Interviewer: The target is a bacterial cupin type-2 domain-containing protein: MNPVNANIFKNIPDQLPEELIECIFKRDNIQIERIISQGHITPAGQWYDQDWDEWIMLLQGEATLLYEKDRQTFHLIAGDYLLIPAHTRHRVEWTPPGLHTIWLAAHLR

The starting nanobody is: QVQLVESGGGLVQAGGSLRLSCAASGSDVSTVHVGWYRQAPGKQRELVAAILISGNTYYADSVKGRFTLSRDNAKNTVYLQMNSLKPEDTAVYYCNVYDGDDYWGQGTQVTVSS

The predicted pose of the binder on its target:
């Protein structure tokens, strides 16, 4: 075992009753998270609306993201990234049931 | 309106083969996420195999090398070829499509006798 580094694809439970969000590291102006979805979506009628920019990258799986404005839709596959500007109401519409979808998120303040 | 009809299930002896079909209407299976799921009695529904929108395929570890996904775009149908079947493959098998919303078939029973 080599504890000097970590692997974003390791230590994932097979079954996730809810979306797994883990802080990788945090500083005053940045927080990096691993997010793992398994068919989880933003609950009906709810939107994320943040005062800061969020950069996201999909590393595995796929997802559909929706902006409230103009109902703009993004279908993300592995390797895709997107900057979600501050004050952009957004939600996750779909992630494949049973499949681990792995995101890297950076919250930039 | 998307409809999915599964067929091809049945009773088979261990080591045998079955081919499941999922005939779709109202959605083009060549352009969307398509998945096969199964649910055994007393267990949670689990993903067996999928064709992602990227075109990549996924197989659960328990079925790799034994099950094969394919599609026939002319018939708008997705197939799951199941070889070397084991009693633990016994389940109701469901087809799933994502096309702006999740759509599910009614399920087809697969029973593998020892």
């Amino acid at each position: 075992m080599n504890p000097v580094n970590a692997n974003i694809f390791k230590n994932i439970p097979d079954q996730l009753p809810e979306e797994l969000i883990e802080c990788i590291f945090k500083r005053d102006n940045i927080q990096i998270e691993r997010i793992i979805s398994q068919g989880h979506i933003t609950p009906a009628g709810q939107w994320y609306d943040q005062d800061w920019d969020e950069w996201i990258m999909l590393l595995q799986g796929e997802a559909t993201l929706l902006y409230e404005k103009d109902r703009q839709t993004f279908h993300l596959i592995a390797g895709d990234y997107l900057l979600i500007p501050a004050h952009t109401r957004h939600r996750v519409e779909w992630t494949p049931p049973g499949l681990h979808t792995i995101w890297l998120a950076a919250h930039l303040r | 309106q998307v409809q999915l009809v599964e067929s091809g299930g049945g009773l088979v002896q261990a080591g045998g083969s079955l081919r499941l079909s999922c005939a779709a209407s109202g959605s083009d299976v060549s352009t969307v996420h398509v998945g096969w799921y199964r649910q055994a009695p007393g267990k949670q529904r689990e993903l067996v195999a999928a064709i992602l929108i990227s075109g990549n395929t996924y197989y659960a570890d328990s079925v790799k090398g034994r099950f094969t996904l394919s599609r026939d775009n002319a018939k708008n149908t997705v197939y799951l070829q199941m070889n070397s079947l084991k009693p633990e493959d016994t389940a109701v098998y469901y087809c799933n499509v994502y096309d702006g919303d999740d759509y599910w078939g009614q399920g087809t029973q697969v029973t593998v006798s020892s």

Designer: All structures and effects on binding here come from computational prediction, not laboratory measurement.

Interviewer: If the binder, numbered sequentially, carries I to L at position 53 and Y to I at position 98, is stronger binding predicted?

Designer: No, it is predicted to weaken greatly. In the starting binder, I53 in CDR2 rests against the target's E62 and hydrogen-bonds to it through the backbone, while Y98 in CDR3 lies against the target's W94. The variant has no reliable bound pose. Losing an aromatic partner for W94 may matter, but the two substitutions cannot be separated.

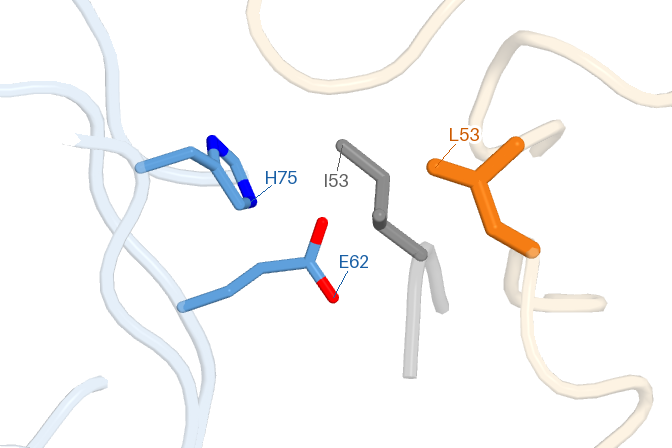
I to L at position 53, overlaid on the earlier pose, with the old side chain gray, the new one orange and target E62 and H75 blue. Each close-up shows one of several predicted models, with close polar atoms joined by dashes; the text follows the consensus of the predictions, so the two can differ.

Interviewer: L to F at position 52 is expected to impair recognition of the target. True?

Designer: True, predicted recognition is impaired. The binder's L52, in CDR2, fits against the target's E62 and L99, and with phenylalanine the placement becomes uncertain. Both side chains are hydrophobic, so the ring's size or shape may be the difficulty.

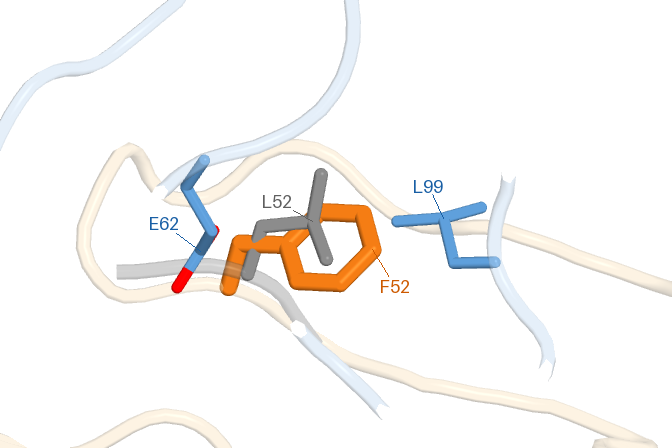
L to F at position 52, overlaid on the earlier pose beside target E62 and L99.

Interviewer: What happens to binding with L to D at position 52?

Designer: It likely goes down sharply, and no dependable complex emerges. Aspartate would put a negative charge beside the target's acidic E62 and offer little to its nonpolar L99, which could explain the loss.

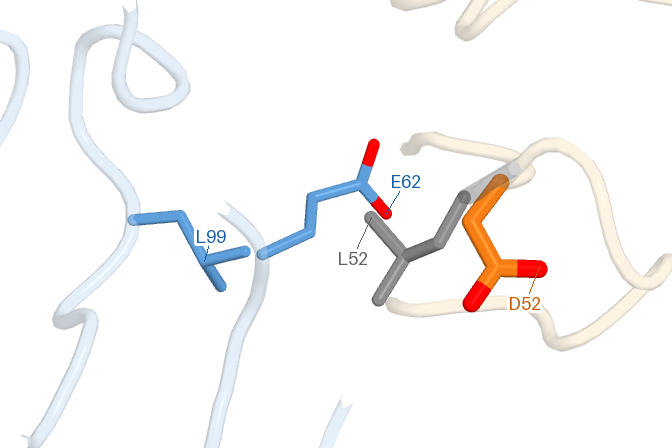
L to D at position 52, overlaid on the earlier pose near target E62 and L99.

Interviewer: Would I to R at position 53 strengthen predicted binding?

Designer: Yes, it is predicted to get much stronger, and this becomes the best design so far. The binder's R53 keeps the backbone hydrogen bond to the target's E62, but now lies against target H75 and I77 instead. Its long, positive side chain plausibly suits a site with an acid nearby and more surface within reach.

Other contacts shift too. The binder's H33, L52 and Y98 gain packing against the target's E62, G61 and T64, respectively. Binder L52 leaves E62, and binder D102 loses its hydrogen bond to target W94.

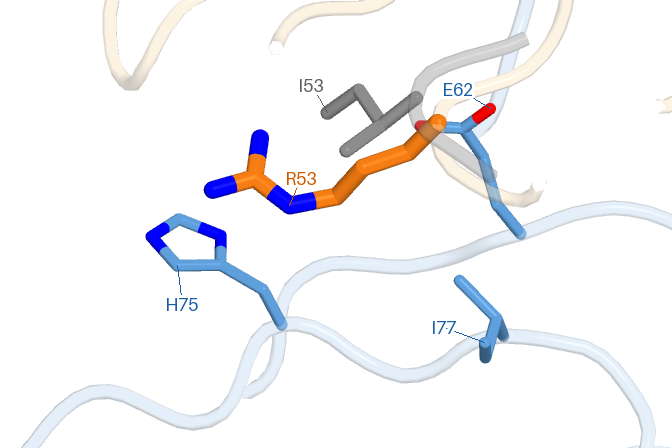
I to R at position 53, with target E62, H75 and I77.

Interviewer: With R53 carried forward, Y to V at position 58 is expected to impair recognition. True?

Designer: Not true; predicted recognition stays about steady. Either side chain at this CDR2 position touches the target's L99, so a small hydrophobic group seems sufficient. Binder L52 regains target E62, while binder Y98 stops packing against target T64. The design keeps Y58.

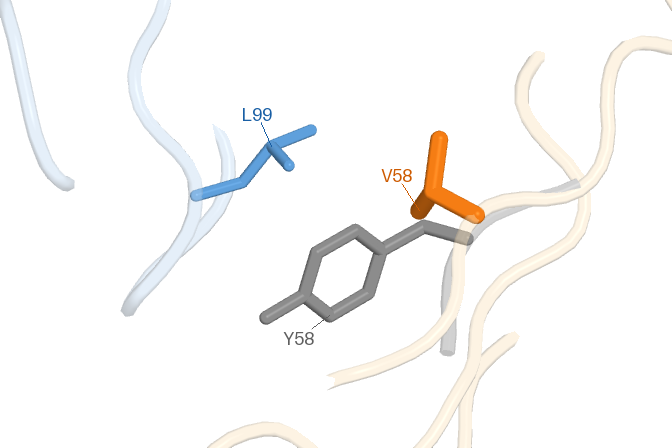
Y to V at position 58, with target L99.

Interviewer: What happens with D to T at position 102?

Designer: Binding likely goes down. This CDR3 residue only grazes the target's W94 before and after, and the binder's L52 and R53 even gain contact with target E62. The contacts don't explain the decline.

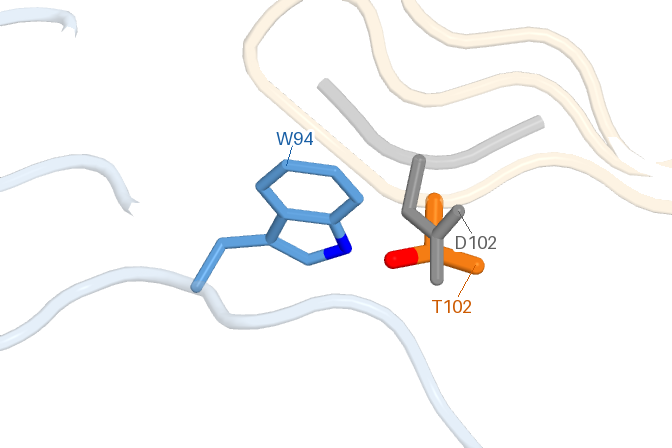
D to T at position 102, with target W94.

Interviewer: If the binder carries Y to W at position 98, does modelled binding get stronger?

Designer: No, it is predicted to weaken greatly. Both rings hydrogen-bond to the target's T64 and sit against its T64 and W94. With the same partners retained, the cause is unclear.

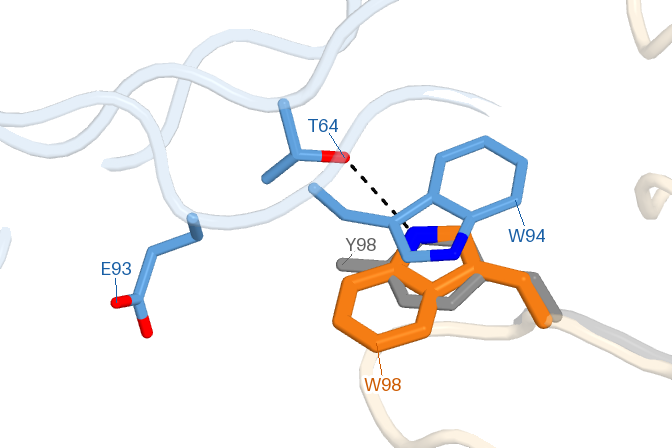
Y to W at position 98, with target T64, E93 and W94.

Interviewer: H to I at position 33 would impair predicted recognition. True?

Designer: True, and the predicted loss is large. The binder's H33, in CDR1, hydrogen-bonds to the target's E62 and nestles against its E62, W94 and P96. Isoleucine leaves no convincing bound arrangement. A flat ring may fit the tryptophan and proline surfaces better than a branched chain does.

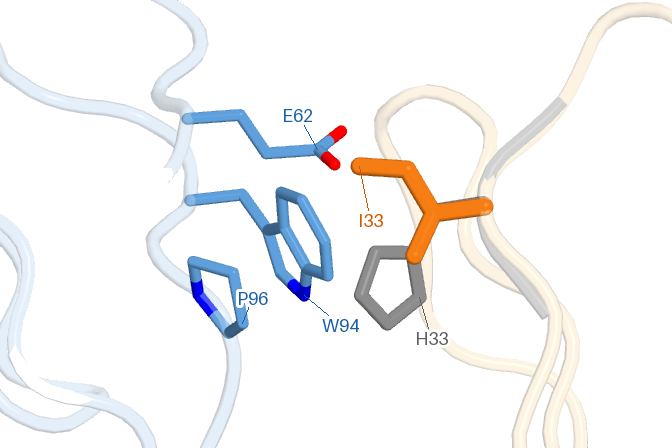
H to I at position 33, overlaid on the earlier pose with target E62, W94 and P96.

Interviewer: How does binding respond to L to T at position 52?

Designer: It likely drops steeply. In the best design so far, L52 touches the target's G61 and L99, whereas the threonine variant cannot be placed with confidence. Threonine is shorter and more polar, so it probably covers that patch poorly.

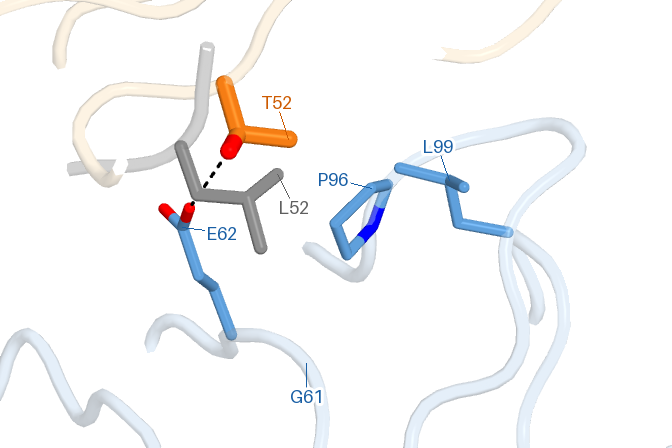
L to T at position 52, with target G61, E62, P96 and L99.

Interviewer: Would L to V at position 52, together with D to N at position 102, strengthen predicted binding?

Designer: No, much weaker binding is expected, with no trustworthy pose. Valine may be too short to span the target's G61 and L99 as leucine does, while asparagine removes a charge at the fringe of target W94. Either substitution could be responsible.

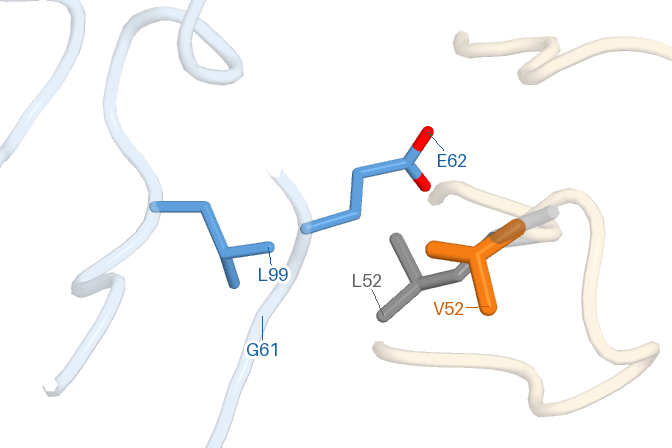
L to V at position 52, overlaid on the earlier pose with target G61, E62 and L99.

Interviewer: D to F at position 102 is expected to impair recognition. True?

Designer: True, predicted recognition suffers badly. A ring might seem a natural partner for the target's W94, which aspartate only brushes, yet the variant has no reliable placement. Aspartate might help the CDR3 loop's shape or solvation, but its slight contact doesn't account for the result.

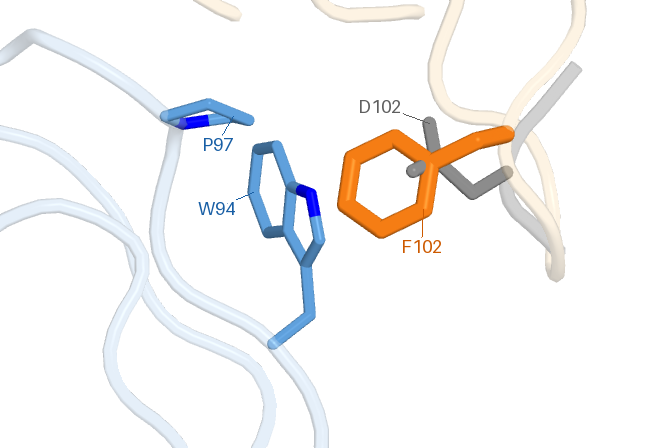
D to F at position 102, with target W94 and P97.

Interviewer: What happens with H to Y at position 33 plus T to I at position 57?

Designer: Binding likely goes up, and both substitutions join R53 in the best design so far. The binder's Y33 loses histidine's hydrogen bond to the target's E62 but still lies against target E62, W94 and P96, and binder R53 adds packing against E62. Position 57, in CDR2, makes no consistent target contact with either side chain. The larger ring may cover its patch better, but this round cannot exclude an indirect benefit from I57.

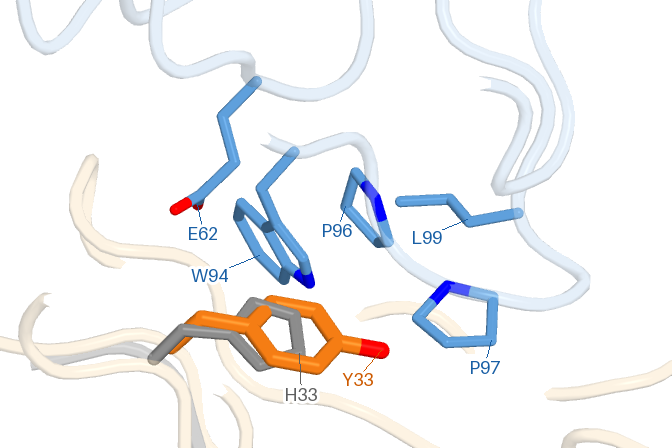
H to Y at position 33, with target E62, W94, P96, P97 and L99.

Interviewer: If that design carries Y to I at position 58 and Y to W at position 98, is stronger binding predicted?

Designer: No, predicted binding stays about the same, so neither is kept. The binder's I58 maintains contact with the target's L99. Binder W98 still meets target T64 and W94, adding a hydrogen bond to T64 and contact with target E93, while binder R53 loses its packing against E62. Tryptophan was very costly earlier, so its effect appears to depend on the surrounding sequence.

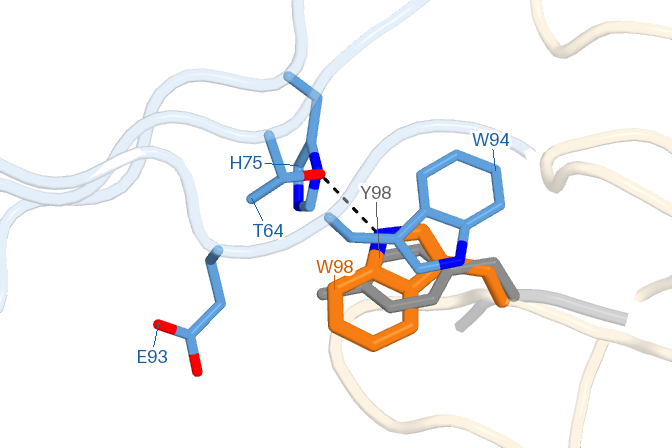
Y to W at position 98, with target T64, H75, E93 and W94.

Interviewer: Y to K at position 33 with Y to M at position 58 would impair predicted recognition. True?

Designer: True, the predicted impairment is severe, and the bound arrangement becomes uncertain. Lysine could in principle pair with the target's E62, but it removes the ring lying against target W94 and P96. Methionine replaces a partner of target L99. Since position 58 tolerates other hydrophobic residues, I suspect the lysine, though it isn't isolated here.

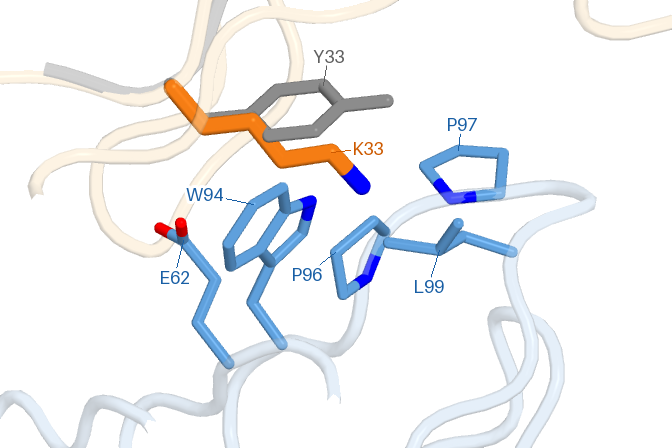
Y to K at position 33, overlaid on the earlier pose with target E62, W94, P96, P97 and L99.

Interviewer: What happens when L to T at position 52 accompanies Y to E at position 98?

Designer: Binding likely falls a long way, and no credible pose remains. Threonine again replaces the leucine that meets the target's G61 and L99, a change already unfavorable alone. Glutamate removes the ring against target T64 and W94 and might be repelled by target E93, but its share of the loss is unknown.

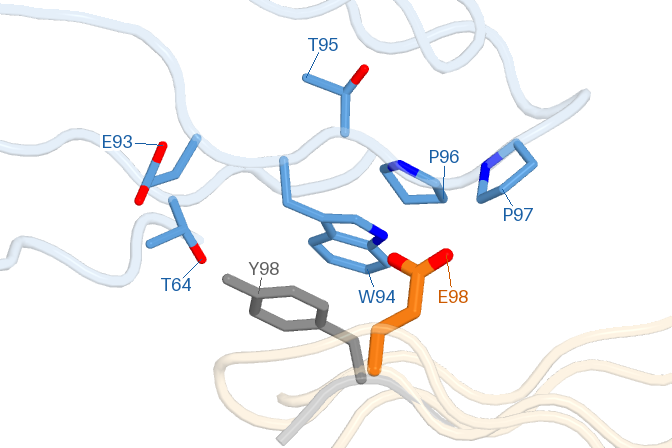
Y to E at position 98, overlaid on the earlier pose with target T64, E93, W94 and their neighbors.

Interviewer: Would Y to I at position 33 and R to E at position 53 strengthen modelled binding?

Designer: No, it is predicted to weaken drastically, leaving no well-defined complex. The binder gives up its ring against the target's W94 and P96, along with the arginine against target E62 and H75. An acid beside E62 probably causes repulsion, although both substitutions may contribute.

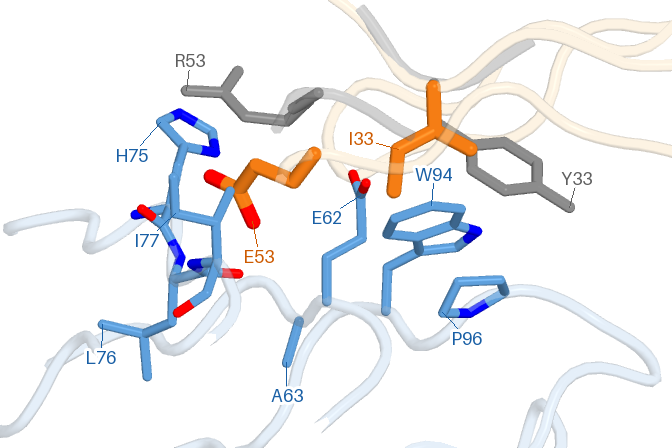
Y to I at position 33 and R to E at position 53, overlaid on the earlier pose with target residues including E62, H75, W94 and P96.

Interviewer: In the best design so far, L to F at position 52 is expected to impair recognition. True?

Designer: True, predicted recognition is impaired here too. Phenylalanine keeps leucine's contacts with the target's G61 and L99, but binder Y33 loses target E62, and the binder's framework L47 loses target G98. The extra bulk may nudge neighboring contacts apart.

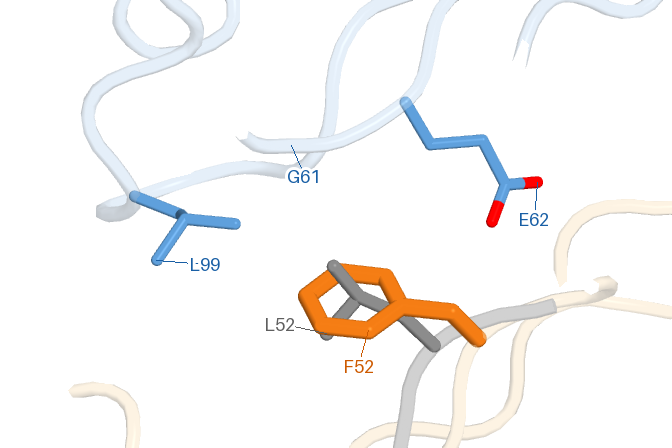
L to F at position 52, with target G61, E62 and L99.

Interviewer: What happens to binding with Y to F at position 33?

Designer: It likely stays put, and the binder keeps Y33. Phenylalanine meets the same target residues, E62, W94 and P96, suggesting that the ring matters more than the hydroxyl.

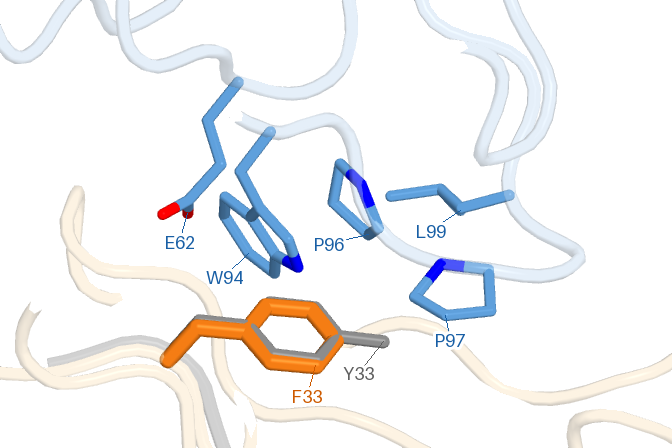
Y to F at position 33, with target E62, W94, P96, P97 and L99.

Interviewer: Which design is best overall?

Designer: The one combining H to Y at position 33, I to R at position 53 and T to I at position 57. It has a confidently modelled interface and is predicted to bind far better than the start: QVQLVESGGGLVQAGGSLRLSCAASGSDVSTVYVGWYRQAPGKQRELVAAILRSGNIYYADSVKGRFTLSRDNAKNTVYLQMNSLKPEDTAVYYCNVYDGDDYWGQGTQVTVSS

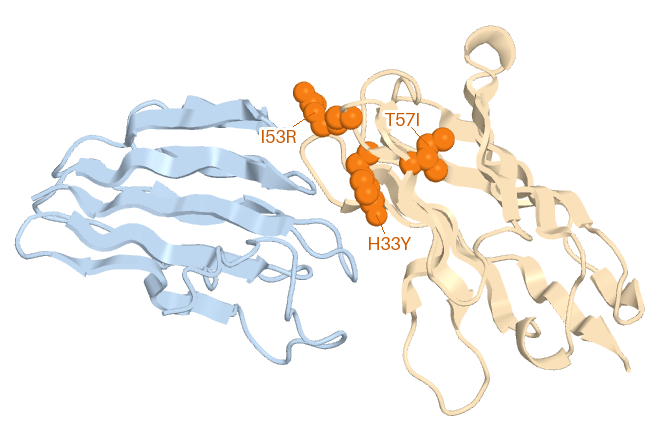
The whole final complex, with the target pale blue, the binder pale orange and side chains that differ from the start as orange spheres.

Interviewer: What does this target want from a binder?

Designer: The predictions favor arginine at binder position 53, beside the target's E62 and H75, and tyrosine or phenylalanine at 33, against target E62, W94 and P96. They prefer leucine at 52 for target G61 and L99, and tyrosine is the safer choice at 98 for target T64 and W94. Position 58 accepts smaller hydrophobic partners for L99, while aspartate is preferred at 102 for unclear reasons.

Unvaried binder residues complete the modelled interface. Y37 rests on target P97 and hydrogen-bonds to its backbone, L47 meets target G98 and L99, and S54 touches target I77.

The predictions argue against losing the ring at 33, putting bulkier or polar residues at 52, and bringing negative charge near the target's E62.